User: How can an antibody grip a surface that mixes charged and hydroxyl-bearing side chains with alanine and glycine, which offer little to hold? My target is a predicted transcriptional regulator from Clostridia, and my binder is an antibody Fv.

Target: MISYKPLFETMSAKGITSYALFKKGFPKATYYSIRKGNSVSTNTINQLCKILKCSVSDIIEYVEDEE

Starting Fv: VH: QVQLVQSGAEVKKPGSSVKVSCKASGGTFKYAATSWVRQAPGQGLEWMGRIIPIFGETNYAQKFQGRVTITADKSTSTAYMELSSLRSEDTAVYYCARISFREDDYNGVYYLTVWGQGTAVTVSS VL: DIQMTQSPSSLSASVGDRVTITCRASQSIDTRLSWYQQKPGKAPKLLIYAASSLQSGVPSRFSGSGSGTDFTLTITSLQPEDFATYYCQQGANEILTFGQGTKVEIK

Predicted starting complex, target first:
Amino acid sequence: MISYKPLFETMSAKGITSYALFKKGFPKATYYSIRKGNSVSTNTINQLCKILKCSVSDIIEYVEDEE
Amino acid sequence: QVQLVQSGAEVKKPGSSVKVSCKASGGTFKYAATSWVRQAPGQGLEWMGRIIPIFGETNYAQKFQGRVTITADKSTSTAYMELSSLRSEDTAVYYCARISFREDDYNGVYYLTVWGQGTAVTVSS
Amino acid sequence: DIQMTQSPSSLSASVGDRVTITCRASQSIDTRLSWYQQKPGKAPKLLIYAASSLQSGVPSRFSGSGSGTDFTLTITSLQPEDFATYYCQQGANEILTFGQGTKVEIK
């Protein structure tokens, strides 16, 4: 599965609140959709990397499902 | 339950440098910001700076800008603080601490949750 | 850097007393203030974060209040283990600063 855990760790480490993301133009609805675990477009990942000045691996990761 | 273990006490001469280590165990290191705080004998706490290991991002208190260098080694889960051009007033206990950041009602707050045991540095001729 | 001023610098109190320590920020920091306790020879210990949130494992006799520039730490019934030095710390941005400390001594 694809996890957004890196996104939240990156935001916490850099001291970026959800409010700060919104002020930089990131849509509220998209952010809360991410919080619910919903998939997003690669354009959304691109926007997060640009705002947070990080790589894709700092936004999402693949986590193997347990058998 | 992160534990922070610091290197041992040091005695240094004026004009030299000191490099104190802080090894993290029992938790994640990669995104965890590490801060350095010192305390001169009988004095209060002075925040020196911090690093985010994965990004190599640092921030320093104005007082220490130009003399302090904070680094991290992800492979050993260790942060380092180097203070150069030592003077007798740099005699202090140096602590590392894990910075936490919490979003609460759109506010973000930084605070220090886990502390190392401290490293005594004495600067004398 | 945001300056933090604590008051008083020291105080003497007896077991069972109510103790109040104040902290003032040089500019508004909303609720982004934390309180620490330090005993001699030990690292500081977090008591309160975000002005009023009690850290896990801290006794309920400790409380914090305030917002903007003026903050208060209160100990409602001082215990023998509470004789220590207390520090406030602003965490409003990536450059942290501490108050100068308040030493609570046995009367």
């Amino acid at each position: 599965m694809i996890s957004y855990k890196p996104l939240f760790e990156t935001m916490s480490a850099k001291g970026i609140t959800s409010y700060a993301l919104f002020k930089k133009g990131f849509p509220k609805a998209t952010y809360y959709s991410i919080r619910k675990g919903n998939s997003v477009s690669t354009n959304t990942i691109n926007q997060l990397c640009k705002i947070l000045k990080c790589s894709v691996s700092d936004i999402i990761e693949y986590v193997e499902d347990e058998e | 339950q992160v534990q922070l273990v610091q290197s041992g006490a040091e005695v240094k001469k004026p004009g030299s440098s000191v490099k104190v280590s802080c090894k993290a165990s029992g938790g994640t290191f990669k995104y965890a910001a590490t801060s350095w705080v010192r305390q001169a004998p009988g004095q209060g706490l002075e925040w020196m700076g911090r690093i985010i290991p994965i990004f190599g991002e640092t921030n320093y208190a104005q007082k220490f800008q130009g003399r302090v260098t904070i680094t991290a080694d992800k492979s050993t889960s260790t942060a380092y603080m180097e203070l150069s051009s030592l003077r007798s007033e740099d005699t202090a206990v140096y602590y590392c601490a894990r910075i936490s950041f919490r979003e609460d009602d759109y506010n973000g707050v930084y605070y220090l949750t886990v502390w190392g045991q401290g490293t005594a540095v004495t600067v004398s001729s | 850097d945001i300056q933090m001023t604590q008051s008083p610098s020291s105080l003497s109190a007896s077991v069972g007393d109510r103790v109040t320590i104040t902290c003032r920020a040089s500019q508004s920091i909303d609720t982004r203030l934390s309180w620490y306790q330090q005993k001699p020879g030990k690292a500081p210990k977090l008591l309160i974060y975000a002005a009023s949130s009690l850290q896990s494992g801290v006794p309920s006799r400790f409380s914090g209040s305030g917002s903007g520039t003026d903050f208060t730490l209160t100990i409602t019934s001082l215990q023998p283990e509470d004789f220590a030095t207390y520090y406030c710390q602003q965490g409003a941005n990536e450059i942290l600063t501490f108050g100068q400390g308040t030493k609570v001594e046995i009367k």

Reply: It has to fit the nonpolar patches while satisfying the polar groups it covers, here on helices and adjoining loops. All structures and binding effects that follow, however believable, are computed rather than measured. H: and L: mark the heavy and light chains, target residues have no prefix, and numbering runs sequentially along each chain. Each trial modifies the incumbent, the best design so far.

User: Is H:I54T worth synthesizing for tighter binding?

Reply: H:I54, in CDR-H2, only grazes D58. The variant is probably not worth making, as predicted binding looks unchanged. Threonine also just grazes D58, suggesting that little depends on this contact. The starting design stays the incumbent.

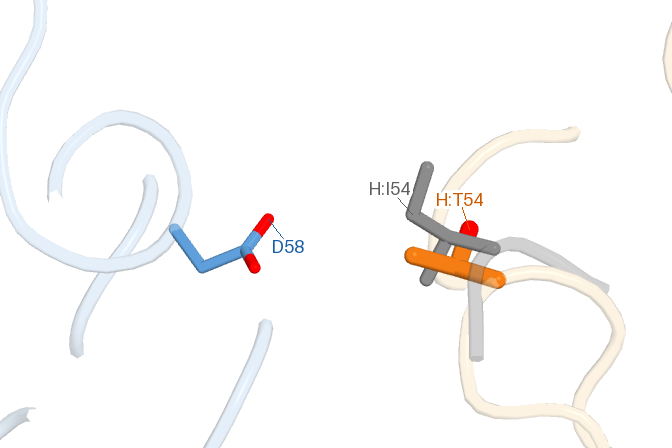
H:I54T beside D58, with the old side chain gray, the new one orange and the target blue. Dashes in these pictures mark polar contacts in a single prediction; only those that persist from model to model count as bonds in the text.

User: Up, down or flat: binding after H:R50I/H:F101L?

Reply: H:R50 in CDR-H2 brushes A13, while H:F101 in CDR-H3 lies against S12, G15 and T17. Predicted binding goes sharply down, and no reliable pose emerges. Leucine may cover the glycine less well than a flat ring does, but losing the arginine could also matter.

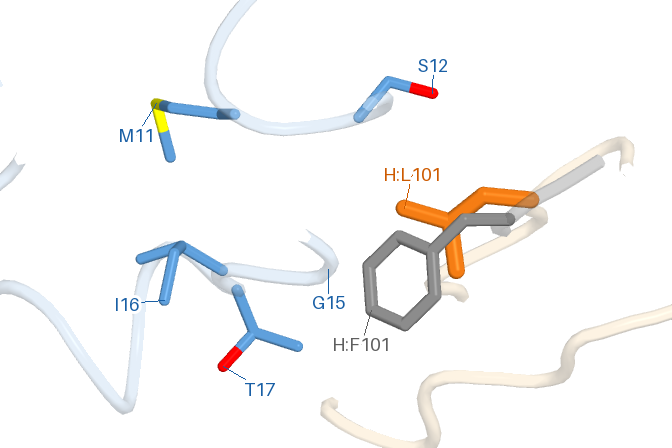
H:F101L, overlaid on the earlier pose, with S12, G15 and T17.

User: Does H:Y31W/H:I52L hold the target as well as before?

Reply: H:Y31 in CDR-H1 rests on E9, T10 and D58 and hydrogen-bonds to D58; H:I52 in CDR-H2 contacts A13 and K14. The variant is predicted to hold far less well, and its placement is uncertain. Tryptophan lacks the hydroxyl and leucine branches differently, so either could spoil the fit.

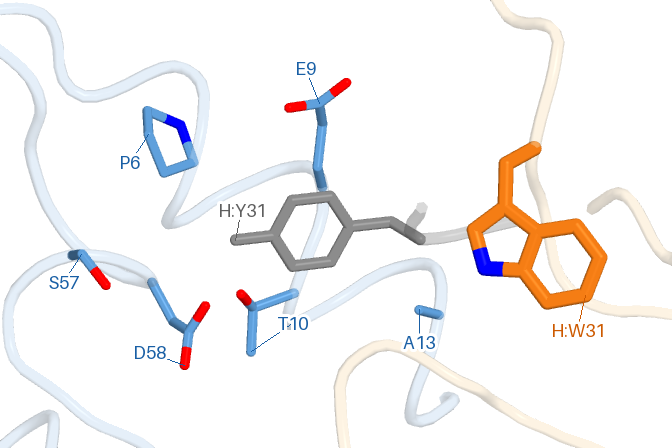
H:Y31W, overlaid on the earlier pose, with E9, T10 and D58.

User: Is H:F55Y/H:F101Y likely to harm binding?

Reply: H:F55 in CDR-H2 nestles among T10, K14, C54 and D58, and H:F101 covers the G15 loop. The predicted harm is large, with no dependable pose. Both rings survive, so perhaps at least one site cannot accommodate an added hydroxyl.

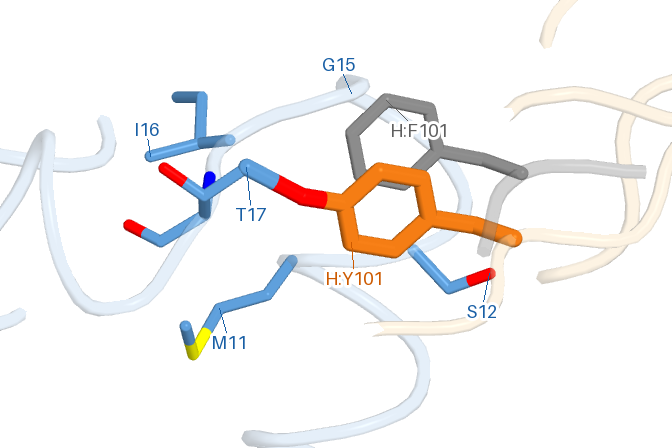
H:F101Y with S12, G15 and T17.

User: Sort H:Y31R/H:F55L: stronger binder, weaker binder or no change?

Reply: Both original rings touch T10 and D58. This is a predicted weaker binder, without a trustworthy pose. Arginine might seem suited to acidic E9 and D58, but any attraction apparently fails to make up for losing two aromatic surfaces.

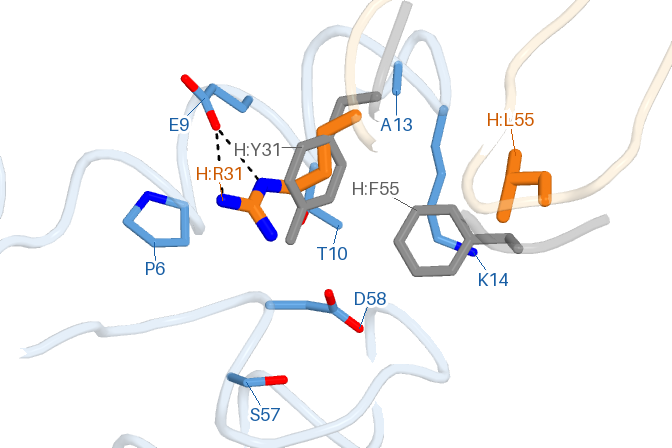
H:Y31R/H:F55L with E9, T10, K14 and D58.

User: Does H:Y111F weaken binding?

Reply: H:Y111, in CDR-H3, has no lasting contact with the target. Predicted binding looks unaffected. Phenylalanine makes no steady contact either, so the hydroxyl seems dispensable. The incumbent stands.

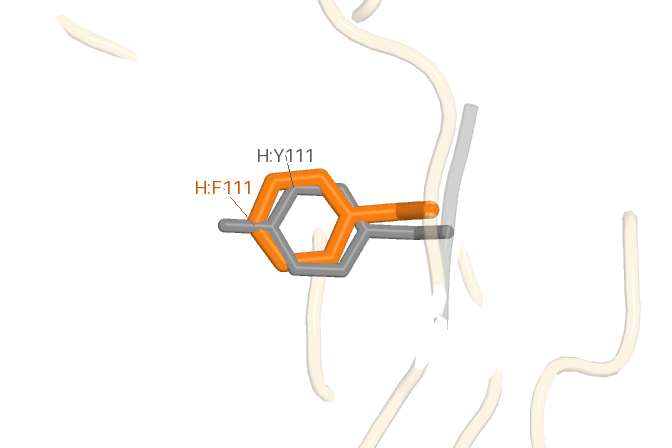
H:Y111F, with no target residue close enough to draw.

User: Would H:Y31N/H:E103F be worth making for a tighter grip?

Reply: H:Y31 bonds to D58, while H:E103 in CDR-H3 touches T17 and hydrogen-bonds to the backbone and side chain of S18. No, the variant is expected to bind far worse, and its pose is unresolved. Phenylalanine cannot replace those bonds, and asparagine may be too short to reach D58.

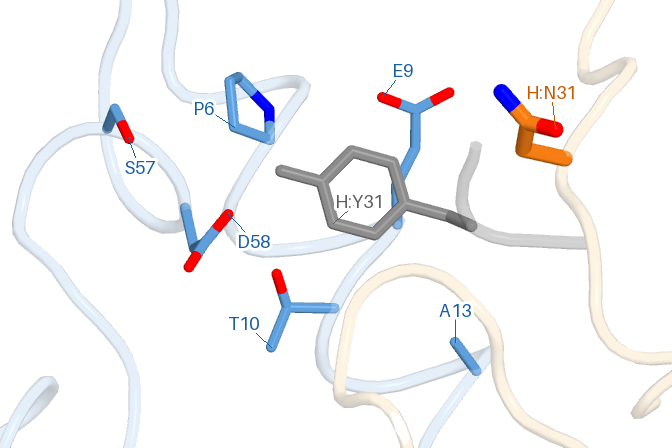
H:Y31N, overlaid on the earlier pose, with E9, T10 and D58.

User: Does binding rise, fall or stay flat with H:F55I/H:Y106F?

Reply: H:F55 sits against T10, K14, C54 and D58, and H:Y106 in CDR-H3 leans on Y19. Computed binding falls steeply, leaving no clear pose. Branched isoleucine may fit poorly where a ring lies, though the lost tyrosine hydroxyl could contribute.

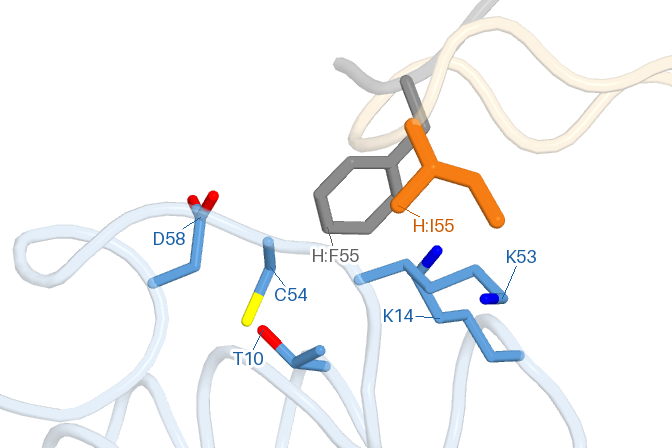
H:F55I, overlaid on the earlier pose, with T10, K14 and C54.

User: Does H:F101I/H:N107F keep its hold on the target?

Reply: H:F101 spans S12, G15 and T17, whereas H:N107, also in CDR-H3, only skims T17. The variant is predicted to hold less well and cannot be placed reliably. Hydrophobicity alone may not suffice at H:101, or the new ring may disturb the loop.

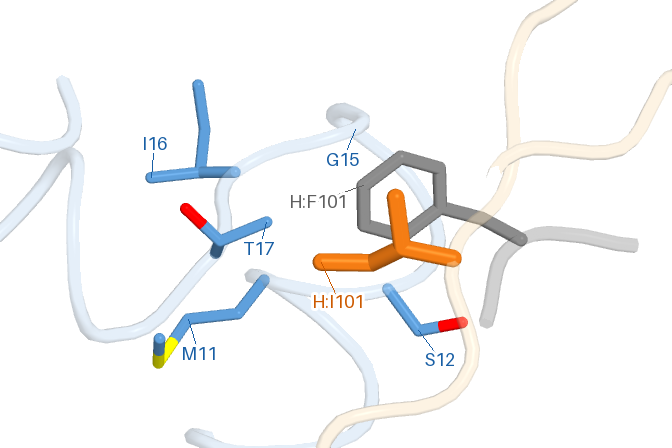
H:F101I with S12, G15 and T17.

User: Should I expect H:Y31K/H:N107D to be harmful?

Reply: H:Y31 contacts E9, T10 and D58, and H:N107 lies at the edge of T17. Yes, predicted binding is much worse, with no settled pose. Flexible lysine probably cannot reproduce the ring's packing, and aspartate adds a charge that may be unwelcome.

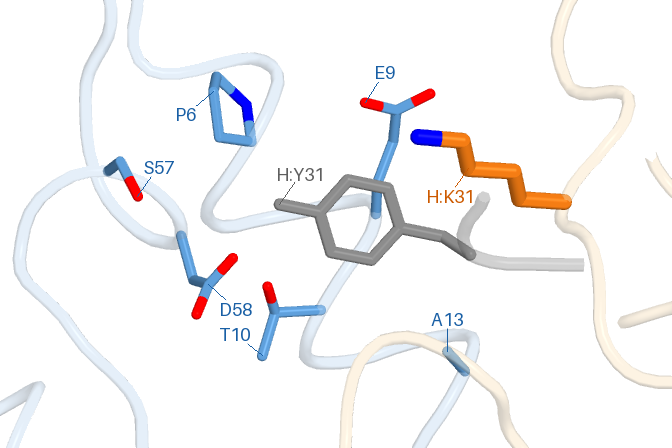
H:Y31K, overlaid on the earlier pose, with E9, T10 and D58.

User: Which bin takes H:N107L/L:I95L: stronger, weaker or unchanged?

Reply: H:N107 brushes T17, and L:I95 in CDR-L3 has no persistent target contact. The prediction is stronger, so this becomes the incumbent and both changes carry forward. Neither leucine steadily touches the target, so the contacts do not explain the gain.

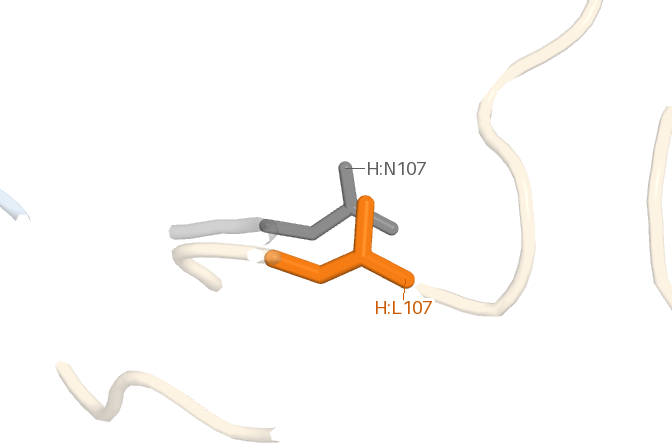
H:N107L, with no target residue close enough to draw.

User: Is binding weakened by H:F55R/H:E57L?

Reply: H:F55 lies against K14, with which H:E57 in CDR-H2 forms a salt bridge. Yes, modelled binding weakens greatly, and no convincing pose remains. Removing the acid while adding a positive charge near K14 plausibly turns attraction into repulsion.

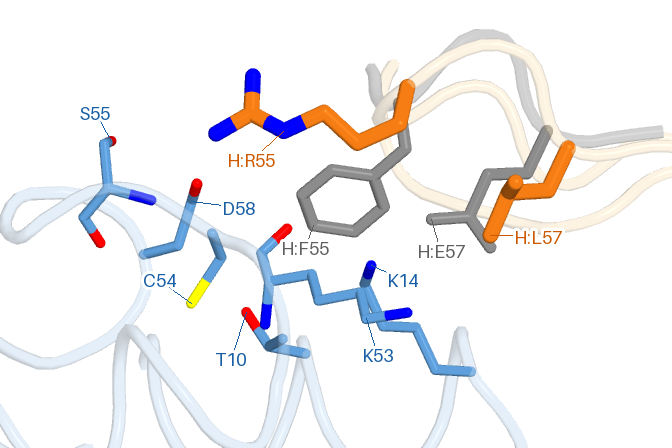
H:F55R/H:E57L, overlaid on the earlier pose, with K14, C54 and D58.

User: If I want tighter binding, should I synthesize H:F55E/H:E103S?

Reply: H:F55 covers the patch around C54 and D58, and H:E103 bonds to S18. No, predicted binding is far worse, and the pose is uncertain. Glutamate may be repelled by D58, while serine probably falls short of S18.

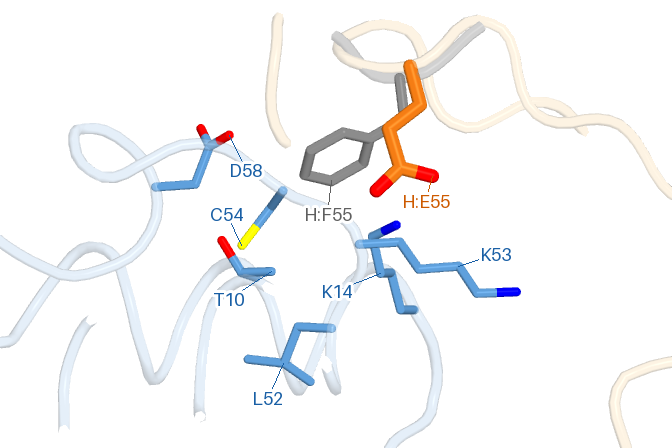
H:F55E, overlaid on the earlier pose, with K14, C54 and D58.

User: Up, down or flat after H:A33V?

Reply: H:A33, in CDR-H1, makes no stable contact with the target. Predicted binding goes up by a large margin, and the change joins the incumbent. Valine now presses against A13. Its extra methyl groups likely fill a gap over that small side chain, burying nonpolar surface.

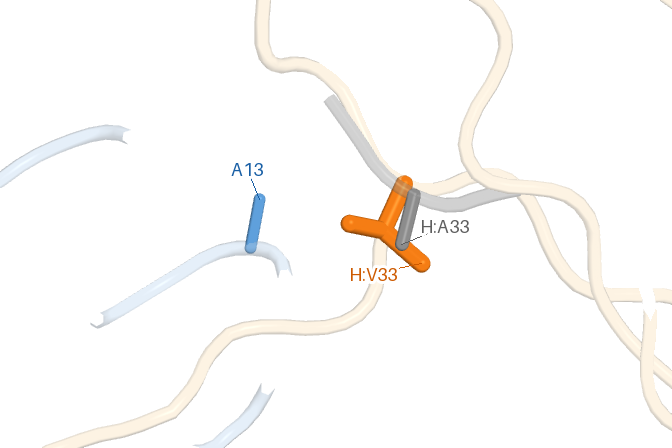
H:A33V with A13.

User: Does H:T34I/H:V109I hold on as well as the incumbent?

Reply: Neither H:T34 in CDR-H1 nor H:V109 in CDR-H3 consistently touches the target. The variant is predicted to hold even better, and both changes are kept. The isoleucines make no steady target contact themselves, but H:I52 regains its packing against K14, and H:F101 now reaches I16. One or both changes may help position the loops from within.

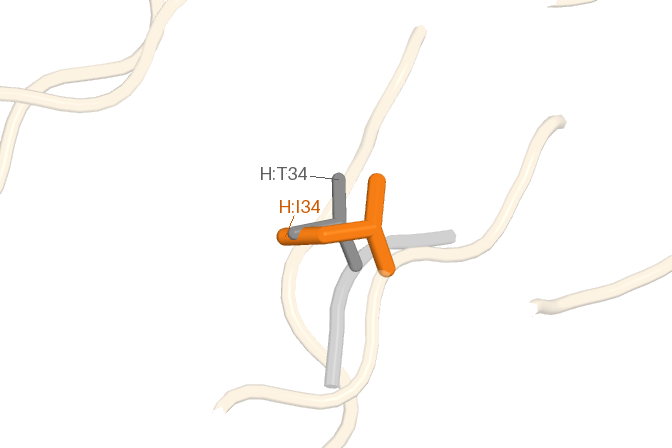
H:T34I, with no target residue close enough to draw.

User: Is H:F101H/H:E103N likely to hurt binding?

Reply: H:F101 now covers S12, G15, I16 and T17, with a backbone hydrogen bond to S12, and H:E103 engages T17 and S18. Yes, the predicted loss is large, so the incumbent stays. Histidine keeps the backbone bond but packs only against G15; asparagine touches T17 but loses the S18 bonds. Both replacements seem too small to span their sites.

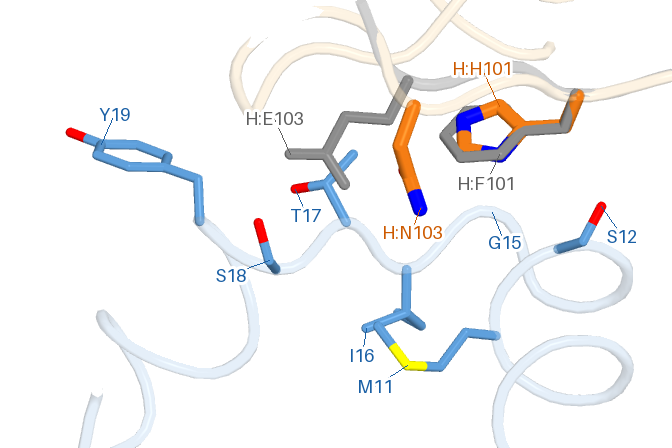
H:F101H/H:E103N with S12, G15, I16, T17 and S18.

User: Which design comes out best overall?

Reply: The one carrying H:A33V/H:T34I/H:N107L/H:V109I/L:I95L. It is predicted to bind far better than the start, with a confidently modelled interface.

Final Fv: VH: QVQLVQSGAEVKKPGSSVKVSCKASGGTFKYAVISWVRQAPGQGLEWMGRIIPIFGETNYAQKFQGRVTITADKSTSTAYMELSSLRSEDTAVYYCARISFREDDYLGIYYLTVWGQGTAVTVSS VL: DIQMTQSPSSLSASVGDRVTITCRASQSIDTRLSWYQQKPGKAPKLLIYAASSLQSGVPSRFSGSGSGTDFTLTITSLQPEDFATYYCQQGANELLTFGQGTKVEIK

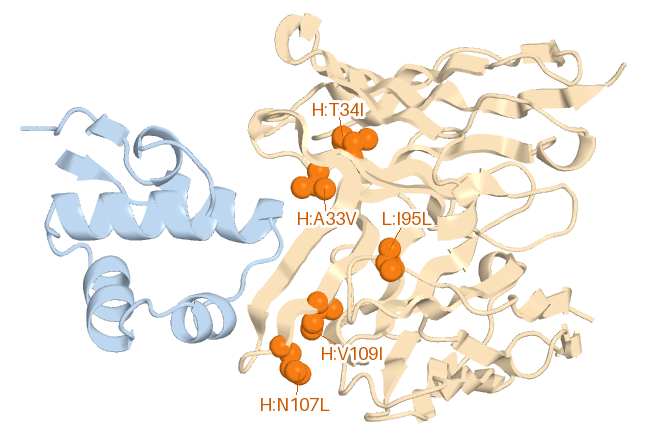
The final complex, with the target pale blue, the binder pale orange and the changed side chains as orange spheres.

User: What does this target want from a binder?

Reply: The predictions favor aromatic packing flanked by well-placed acids. That means tyrosine at H:31 to bond with D58, phenylalanine at H:55 against T10, K14 and C54, and phenylalanine at H:101 across the G15 loop, with H:Y106 on Y19 and H:Y110 on G15. Glutamates at H:57 and H:103 pair with K14 and S18, while aliphatic H:V33 and H:I52 cover A13.

They disfavor replacing the rings at H:31, H:55 and H:101, even with other aromatics, or removing those glutamates, although these losses all come from paired changes and cannot be pinned on single residues. The predicted gains come from modest aliphatic changes around the existing contacts, with valine at H:33 the only one isolated.